Engineer: The target is the C-terminal domain-containing protein of the quinolinate phosphoribosyl transferase family, from Gammaproteobacteria: MIIKTLLYNKINLEADNYAQFEQMYMAEPDIIQLDKWSLEDVKKALDLLQLKQKDILLSVAGGVNKDNVSDYAKLGIRLFITSAPYYAPPEDIKVVIEKI

The starting binder is an antibody Fv, numbered sequentially along each chain: VH: QVQLTESGPGLVAPSQSLSITCTVSGFSLTIHEIHWVRQPPGKGLEWLVVIEPDGDTDYNSALKSRLSISKDNSKSQVFLKMNSLQTDDTAMYYCARNLSLSYWGQGTTLTVSS VL: DIELTQSPATLSVTPGDSVSLSCRASQSIDIYLHWYQQKSHESPRLLIKYAFRLLSGIPSRFSGSGSGTDFTLSINSVETEDFGMYFCQQSMESPHTFGGGTKLEIK

The two are predicted to dock like this:
Amino acid sequence: MIIKTLLYNKINLEADNYAQFEQMYMAEPDIIQLDKWSLEDVKKALDLLQLKQKDILLSVAGGVNKDNVSDYAKLGIRLFITSAPYYAPPEDIKVVIEKI
Amino acid sequence: QVQLTESGPGLVAPSQSLSITCTVSGFSLTIHEIHWVRQPPGKGLEWLVVIEPDGDTDYNSALKSRLSISKDNSKSQVFLKMNSLQTDDTAMYYCARNLSLSYWGQGTTLTVSS
Amino acid sequence: DIELTQSPATLSVTPGDSVSLSCRASQSIDIYLHWYQQKSHESPRLLIKYAFRLLSGIPSRFSGSGSGTDFTLSINSVETEDFGMYFCQQSMESPHTFGGGTKLEIK
């Protein structure tokens, strides 16, 4: 648990909204977790990172399930963090189940 | 521009201590962690230690009794100390930034020899 | 400690060939696997982070796949600049161990 918490703290800078994301991305963390973001805002963040050529991985958390995962994947999201039971996403999509 | 530069003594006698400095620019040590990695000549890579923005550390348990890491945020410097050096500690020593080691210094060679 | 086993130890290929390099972990490391290239007398260079994310500036002929214990670095149509050493590394648990490397060399 302590090791996972330490690793998740290093990996998961969490942005609750686009304004927080704009404050974070310039620091070039490895991953920014987008907590409960709309598809529109996820797309906007992906476009900004591409424009600025930042090598930041975006993950989506909160409300992700079998029914909506493909909508985020179509935008280009490939990493999902969910507390739901594991399910088999498309081959190019990775799901991380976080128990904390 | 992100840059990391290692500096150290080059040659050290067995049983002595190593002190190597990583000097960084283009980012703040209050935001990013720094890792140390070494590579013996012609061999693979060995992860040594990380120091986090808040000063927390995590050491390779095989070397923990001999390693110490610290930093000075205001000078943008990270310090690696290793005690009780032996000839098999001869290696290139690198500092690197991020968990994925996305930025590396050029490395500094340490030779442990009489 | 988590052990990473890279295979093969050496790949001898002709430019234009496509290749796959394997990295296997002794226990699940989810997606916390990174790939580095190292040429003679140079620092390692990160190619792919978190199993699949290609860094900007790295040619698109490089790709990564896998999760859990089995990971692959693929190079489609090897170019002469690609010869060198390739290392995988896990960041799931301390110590953040490296694989033993795969040497990609000209046939």

Where does it sit?

Analyst: Every structure and change in binding here is predicted, not measured. Heavy-chain CDR-H3 meets the target's acidic loop residues Glu28 and Asp30. Light-chain CDR-L2 lies along target Asp55, Ile56 and Leu57, while CDR-L1 reaches target Leu79 and Val96.

Engineer: Weaker or stronger with light-chain Leu55Tyr?

Analyst: Far weaker, by prediction. This CDR-L2 leucine rests against target Asp55, and with tyrosine the complex has no reliable placement. The ring may be too large for the space.

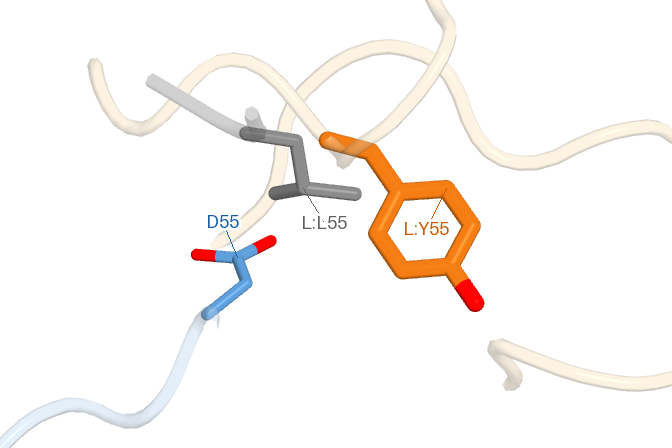
Light-chain Leu55Tyr beside target Asp55, with the old side chain gray, the new one orange and target residues blue. Here and below, any dashes link polar atoms that lie close in one sampled model; only those that persist from model to model count as bonds in the text.

Engineer: Does light-chain Ser56Gly make a better or a worse binder?

Analyst: A much worse one, as modelled. The serine hydrogen-bonds to target Asp55 through both backbone and side chain. Glycine has no side chain and may loosen CDR-L2; the variant's position becomes uncertain.

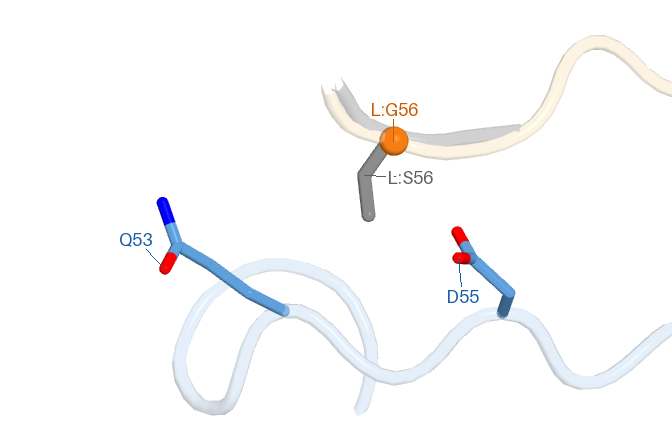
Light-chain Ser56Gly laid onto the parent's pose, near target Gln53 and Asp55.

Engineer: Does heavy-chain His32Asn + Leu99Lys outperform the parent?

Analyst: No, it is predicted to fall far short. In CDR-H1, His32 hydrogen-bonds to the backbone of target Ala27; in CDR-H3, Leu99 lies against target Ile11. No dependable complex emerges with the pair, and either change could be responsible.

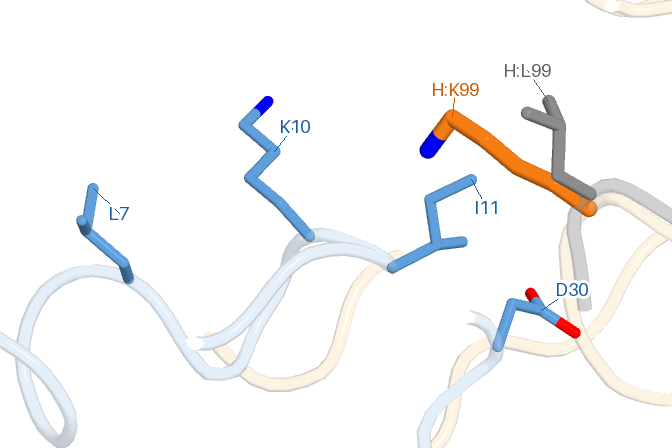
Heavy-chain Leu99Lys near target Leu7, Lys10, Ile11 and Asp30.

Engineer: Is complex formation favored or disfavored by heavy-chain Glu52Trp + light-chain Arg53Gly?

Analyst: Neither; computed binding is about the same, so the parent stays. Neither residue at heavy-chain position 52, in CDR-H2, holds a steady contact. Light-chain Arg53 hydrogen-bonds to the backbone of target Ile56, whereas glycine only grazes target Leu57. The binder shifts and light-chain Lys49 replaces Phe52 against that leucine, perhaps compensating.

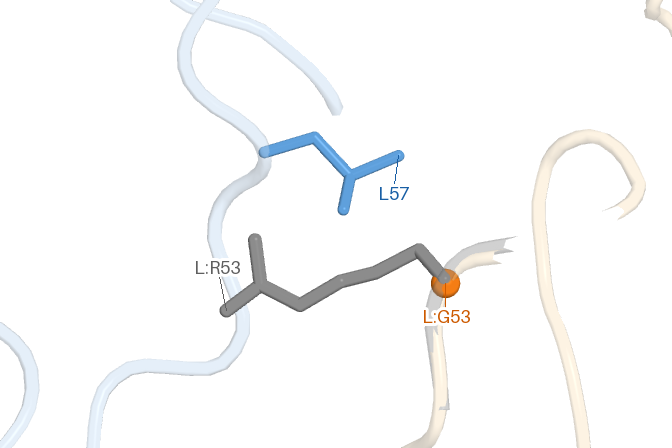
Light-chain Arg53Gly near target Leu57, with the old binder laid onto the new pose.

Engineer: Does heavy-chain Leu99Pro strengthen binding?

Analyst: Yes, in the prediction, and it becomes the parent. Proline gives up the contact with target Ile11 and merely brushes target Asp30. But the binder repositions, bringing light-chain Lys49 against target Asp55 and light-chain Arg53 against target Leu57. Proline restricts the backbone, so the benefit may come from CDR-H3's shape.

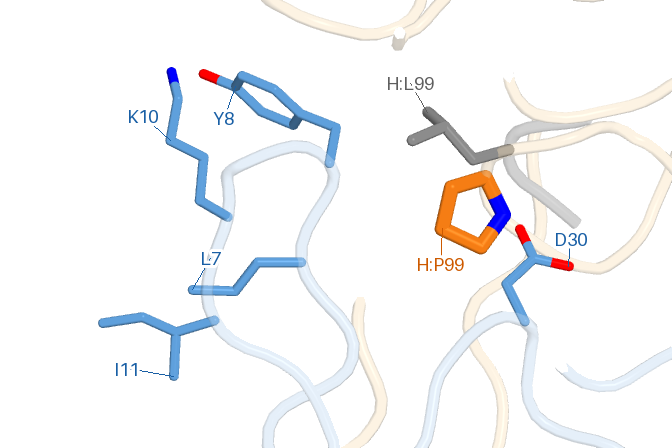
Heavy-chain Leu99Pro near target Tyr8, Ile11 and Asp30.

Engineer: Weaker or stronger with heavy-chain Ile31Met?

Analyst: Predicted weaker. Either side chain at this CDR-H1 position only skims target Ala27. The binder moves, but the contacts don't explain the loss.

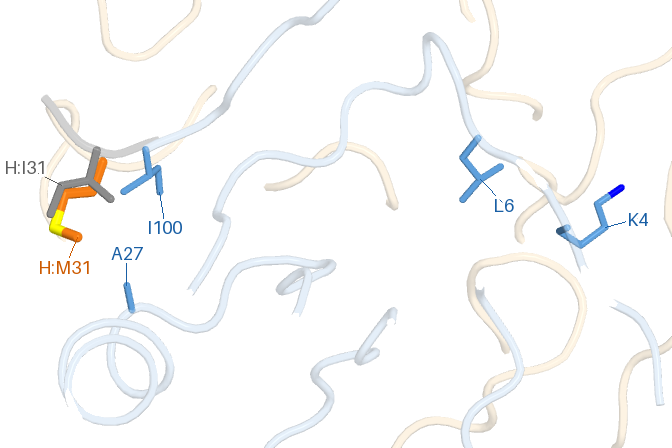
Heavy-chain Ile31Met near target Lys4, Leu6 and Ala27.

Engineer: Is the binder better or worse with light-chain Ser91Thr?

Analyst: Worse, as computed. Serine and threonine in this CDR-L3 spot both make only glancing contact with target Tyr8. Heavy-chain Pro99 even settles against target Asp30, so the contacts offer no clear cause.

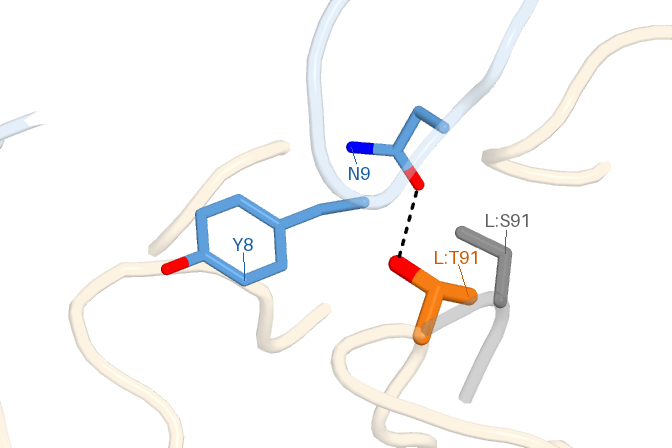
Light-chain Ser91Thr near target Tyr8 and Asn9.

Engineer: Does heavy-chain Ser100Phe outperform the parent?

Analyst: No, its predicted binding is far poorer. This CDR-H3 serine hydrogen-bonds to target Asp30 with backbone and hydroxyl. Phenylalanine leaves the docking unresolved, plausibly because a bulky nonpolar ring replaces a small donor beside a carboxylate.

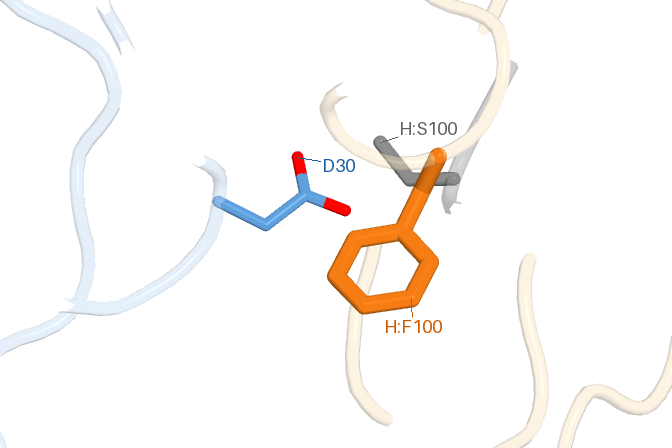
Heavy-chain Ser100Phe laid onto the parent's pose, beside target Asp30.

Engineer: Is the complex favored or disfavored by light-chain Glu93Gly?

Analyst: Disfavored, in the model. The glutamate just reaches target Tyr8, and glycine keeps no steady contact. So little is lost directly that extra flexibility in CDR-L3 may be the cost.

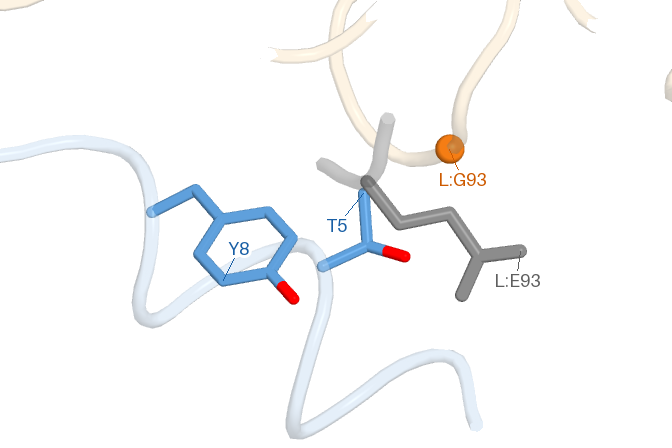
Light-chain Glu93Gly near target Thr5 and Tyr8.

Engineer: Does heavy-chain Tyr103Thr strengthen binding?

Analyst: No, binding is expected to weaken. This CDR-H3 tyrosine hydrogen-bonds to target Glu28. Threonine also carries a hydroxyl but makes no lasting contact, presumably because it is too short.

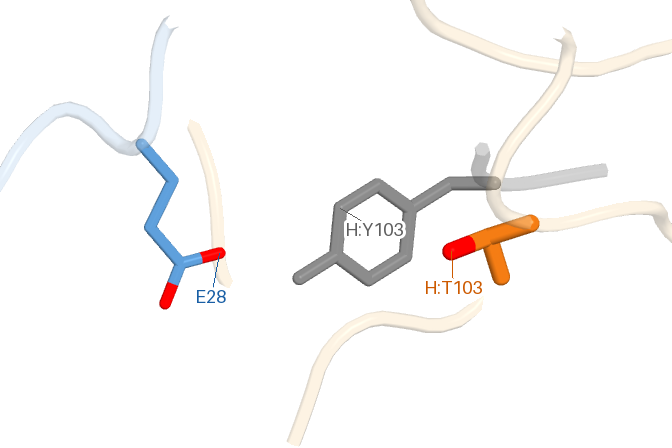
Heavy-chain Tyr103Thr beside target Glu28.

Engineer: Weaker or stronger with light-chain His96Met?

Analyst: Neither, by prediction, and it is not kept. Both side chains lie against target Tyr8, suggesting this CDR-L3 position doesn't depend on histidine's polarity. A new contact between heavy-chain Val50 and target Leu7 brings no evident gain.

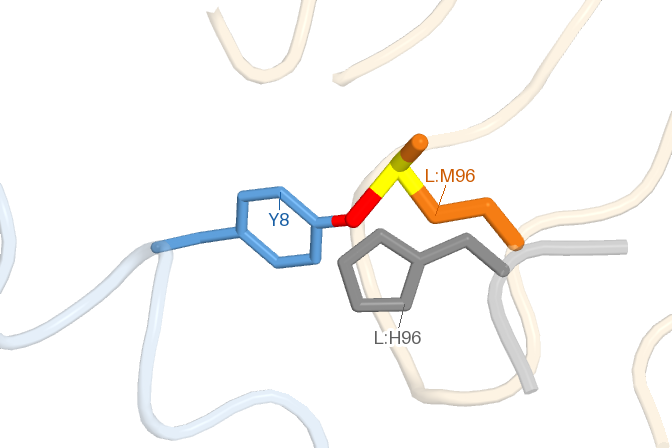
Light-chain His96Met beside target Tyr8.

Engineer: Does light-chain Asp30Ser make a better or a worse binder?

Analyst: Modelled binding stays comparable, so the parent stands. This CDR-L1 aspartate has no steady partner, while serine hydrogen-bonds to target Glu98. A bond at the edge of the site may be worth little more than the bond to water it replaces.

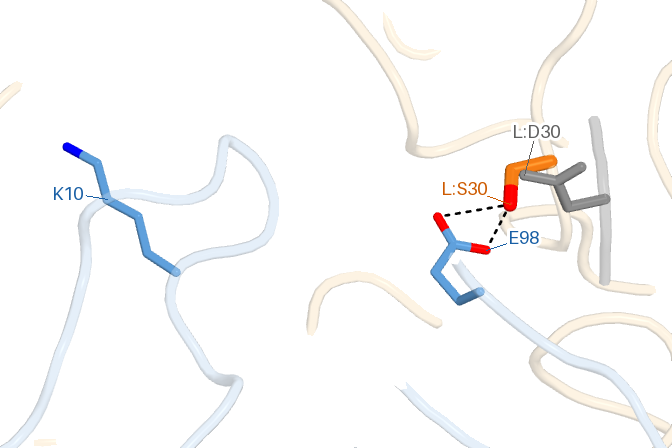
Light-chain Asp30Ser near target Lys10 and Glu98.

Engineer: Does heavy-chain Ser102Lys outperform the parent?

Analyst: It is predicted to, and it is carried forward. The CDR-H3 serine has no stable contact, but lysine forms salt bridges with target Glu28 and Asp55, its long, positive side chain apparently suiting these acids. As the binder shifts, heavy-chain Glu52 pairs with target Lys10, heavy-chain Pro99 meets target Asp30, and light-chain Lys49 hydrogen-bonds to that aspartate's backbone.

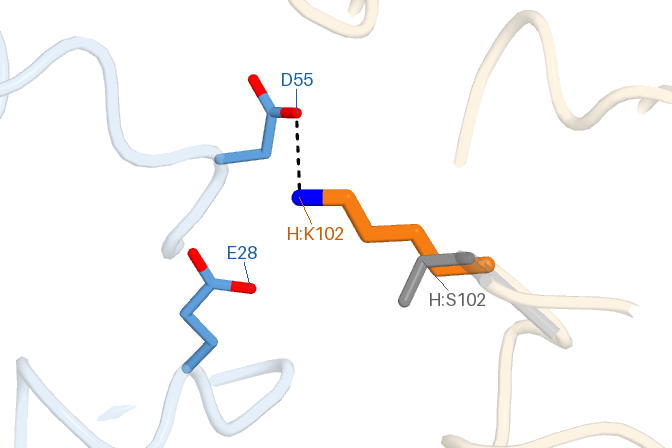
Heavy-chain Ser102Lys with target Glu28 and Asp55.

Engineer: Is the complex favored or disfavored by heavy-chain Tyr103Glu + light-chain Asp30Glu?

Analyst: Strongly disfavored, as computed. Heavy-chain Glu103 puts a negative charge beside target Glu28, where tyrosine made a hydrogen bond. The binder slides toward target Ile11, and heavy-chain Asn98 loses its bonds to target Glu28 and Asp30. Light-chain position 30 only grazes target Val96 either way. Repulsion is a likely cause, though the two changes aren't separated.

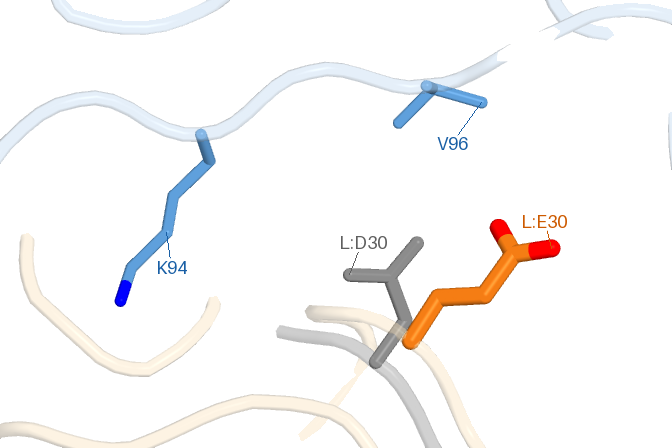
Light-chain Asp30Glu near target Lys94 and Val96.

Engineer: Does heavy-chain Asn98Leu strengthen binding?

Analyst: No, predicted binding drops sharply. This CDR-H3 asparagine hydrogen-bonds to target Asp30 and the backbone of target Glu28. Leucine is similar in size but lacks the amide, which probably explains why no trustworthy arrangement appears.

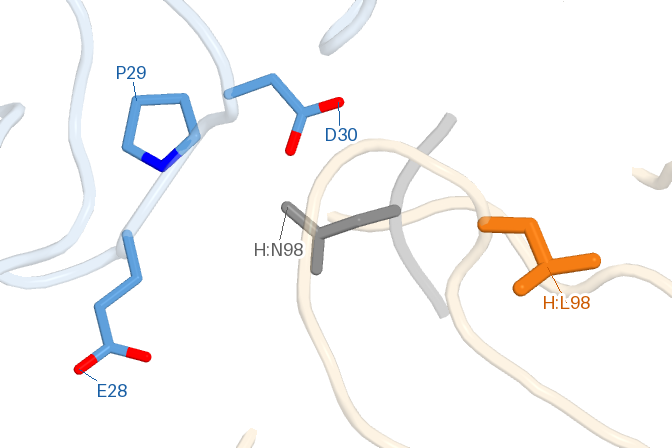
Heavy-chain Asn98Leu laid onto the parent's pose, near target Glu28, Pro29 and Asp30.

Engineer: Weaker or stronger with light-chain Arg53Tyr?

Analyst: Stronger, by prediction, making it the new parent. In CDR-L2, arginine touches target Asp55 and hydrogen-bonds to the backbones of target Lys54 and Ile56. With a shift in pose, tyrosine keeps the Ile56 bond and lies across target Asp55, Ile56 and Leu57. Broader coverage of this partly nonpolar stretch seems to outweigh the lost bond and charge.

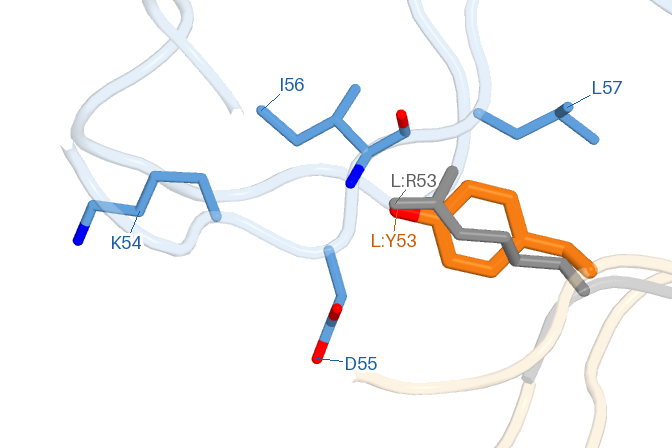
Light-chain Arg53Tyr along target Lys54, Asp55, Ile56 and Leu57.

Engineer: Is the binder better or worse with light-chain Ser56Tyr + Ser91Thr?

Analyst: Better, as modelled, and both are kept. Tyr56 gives up serine's side-chain bond to target Asp55 but retains the backbone bond and spreads over target Gln50, Gln53, Lys54 and Asp55. Thr91 lightly meets target Tyr8 and Asn9, where serine now has no steady contact. The binder resettles, with light-chain Tyr32 against target Asn9 and light-chain His96 against target Tyr8. Ser91Thr alone fared worse on an earlier parent, which points toward the tyrosine without isolating it.

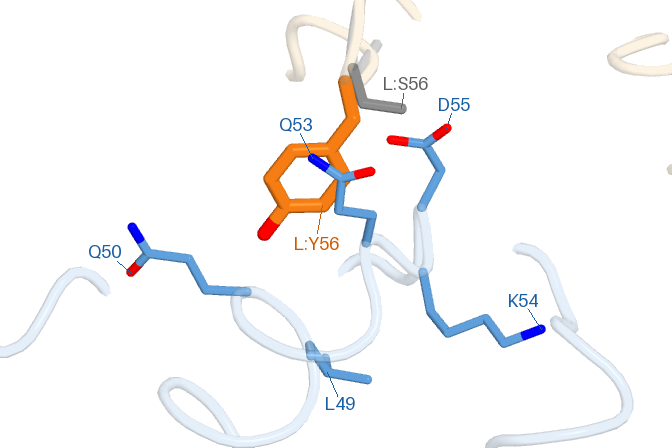
Light-chain Ser56Tyr near target Gln50, Gln53, Lys54 and Asp55.

Engineer: Does heavy-chain Thr57Ile + light-chain Phe52Tyr outperform the parent?

Analyst: No, it is predicted to underperform. Heavy-chain position 57, in CDR-H2, has no steady contact either way. Light-chain Phe52 sits against target Leu57, Arg78 and Val96, and tyrosine loses Val96. The pose changes, taking light-chain Tyr32 off target Asn9 and light-chain Tyr56 off target Lys54 and Asp55. The added hydroxyl may fit poorly, but the heavy-chain change could contribute.

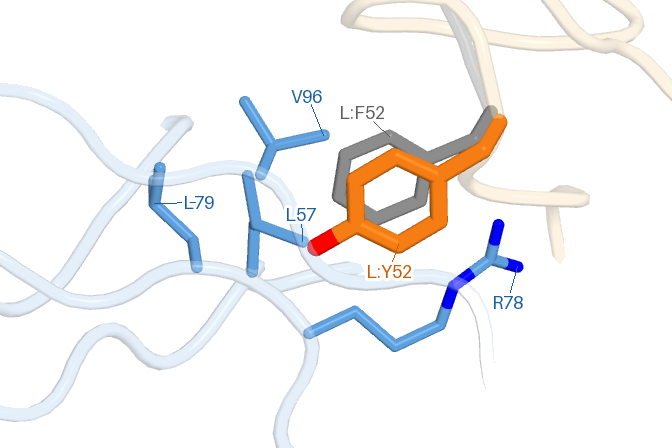
Light-chain Phe52Tyr near target Leu57, Arg78, Leu79 and Val96.

Engineer: Which design comes out best overall?

Analyst: The one with heavy-chain Leu99Pro + Ser102Lys and light-chain Arg53Tyr + Ser56Tyr + Ser91Thr. Its predicted binding is far better than the start's, and its interface is modelled with confidence: VH: QVQLTESGPGLVAPSQSLSITCTVSGFSLTIHEIHWVRQPPGKGLEWLVVIEPDGDTDYNSALKSRLSISKDNSKSQVFLKMNSLQTDDTAMYYCARNPSLKYWGQGTTLTVSS VL: DIELTQSPATLSVTPGDSVSLSCRASQSIDIYLHWYQQKSHESPRLLIKYAFYLLYGIPSRFSGSGSGTDFTLSINSVETEDFGMYFCQQTMESPHTFGGGTKLEIK

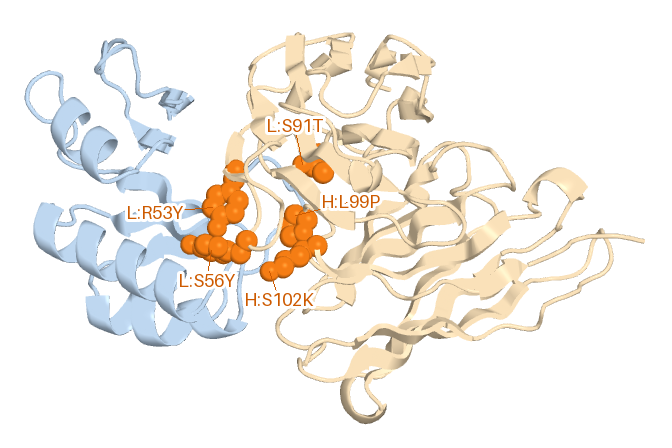
The final complex, with the target pale blue, the binder pale orange and side chains that differ from the start as orange spheres.

Engineer: What does this target want from a binder?

Analyst: The predictions favor hydrogen-bond donors and positive charge facing target Glu28, Asp30 and Asp55. In the heavy chain, that means an amide at Asn98, a small hydroxyl at Ser100, a long cation at Lys102 and a far-reaching hydroxyl at Tyr103, with Pro99 probably shaping the loop. Light-chain Lys49 and Tyr50 also engage target Asp30.

They also favor aromatic cover from CDR-L2: light-chain Tyr53 and Tyr56 along the target stretch from Gln50 to Leu57, and Phe52 against target Leu57, Arg78 and Val96. Light-chain positions 30 and 96 tolerate the single changes tried.

They disfavor nonpolar replacements for the donors to target Asp30, a short side chain or probably an acid facing target Glu28, tyrosine at light-chain position 55, and glycine at light-chain positions 56 and 93.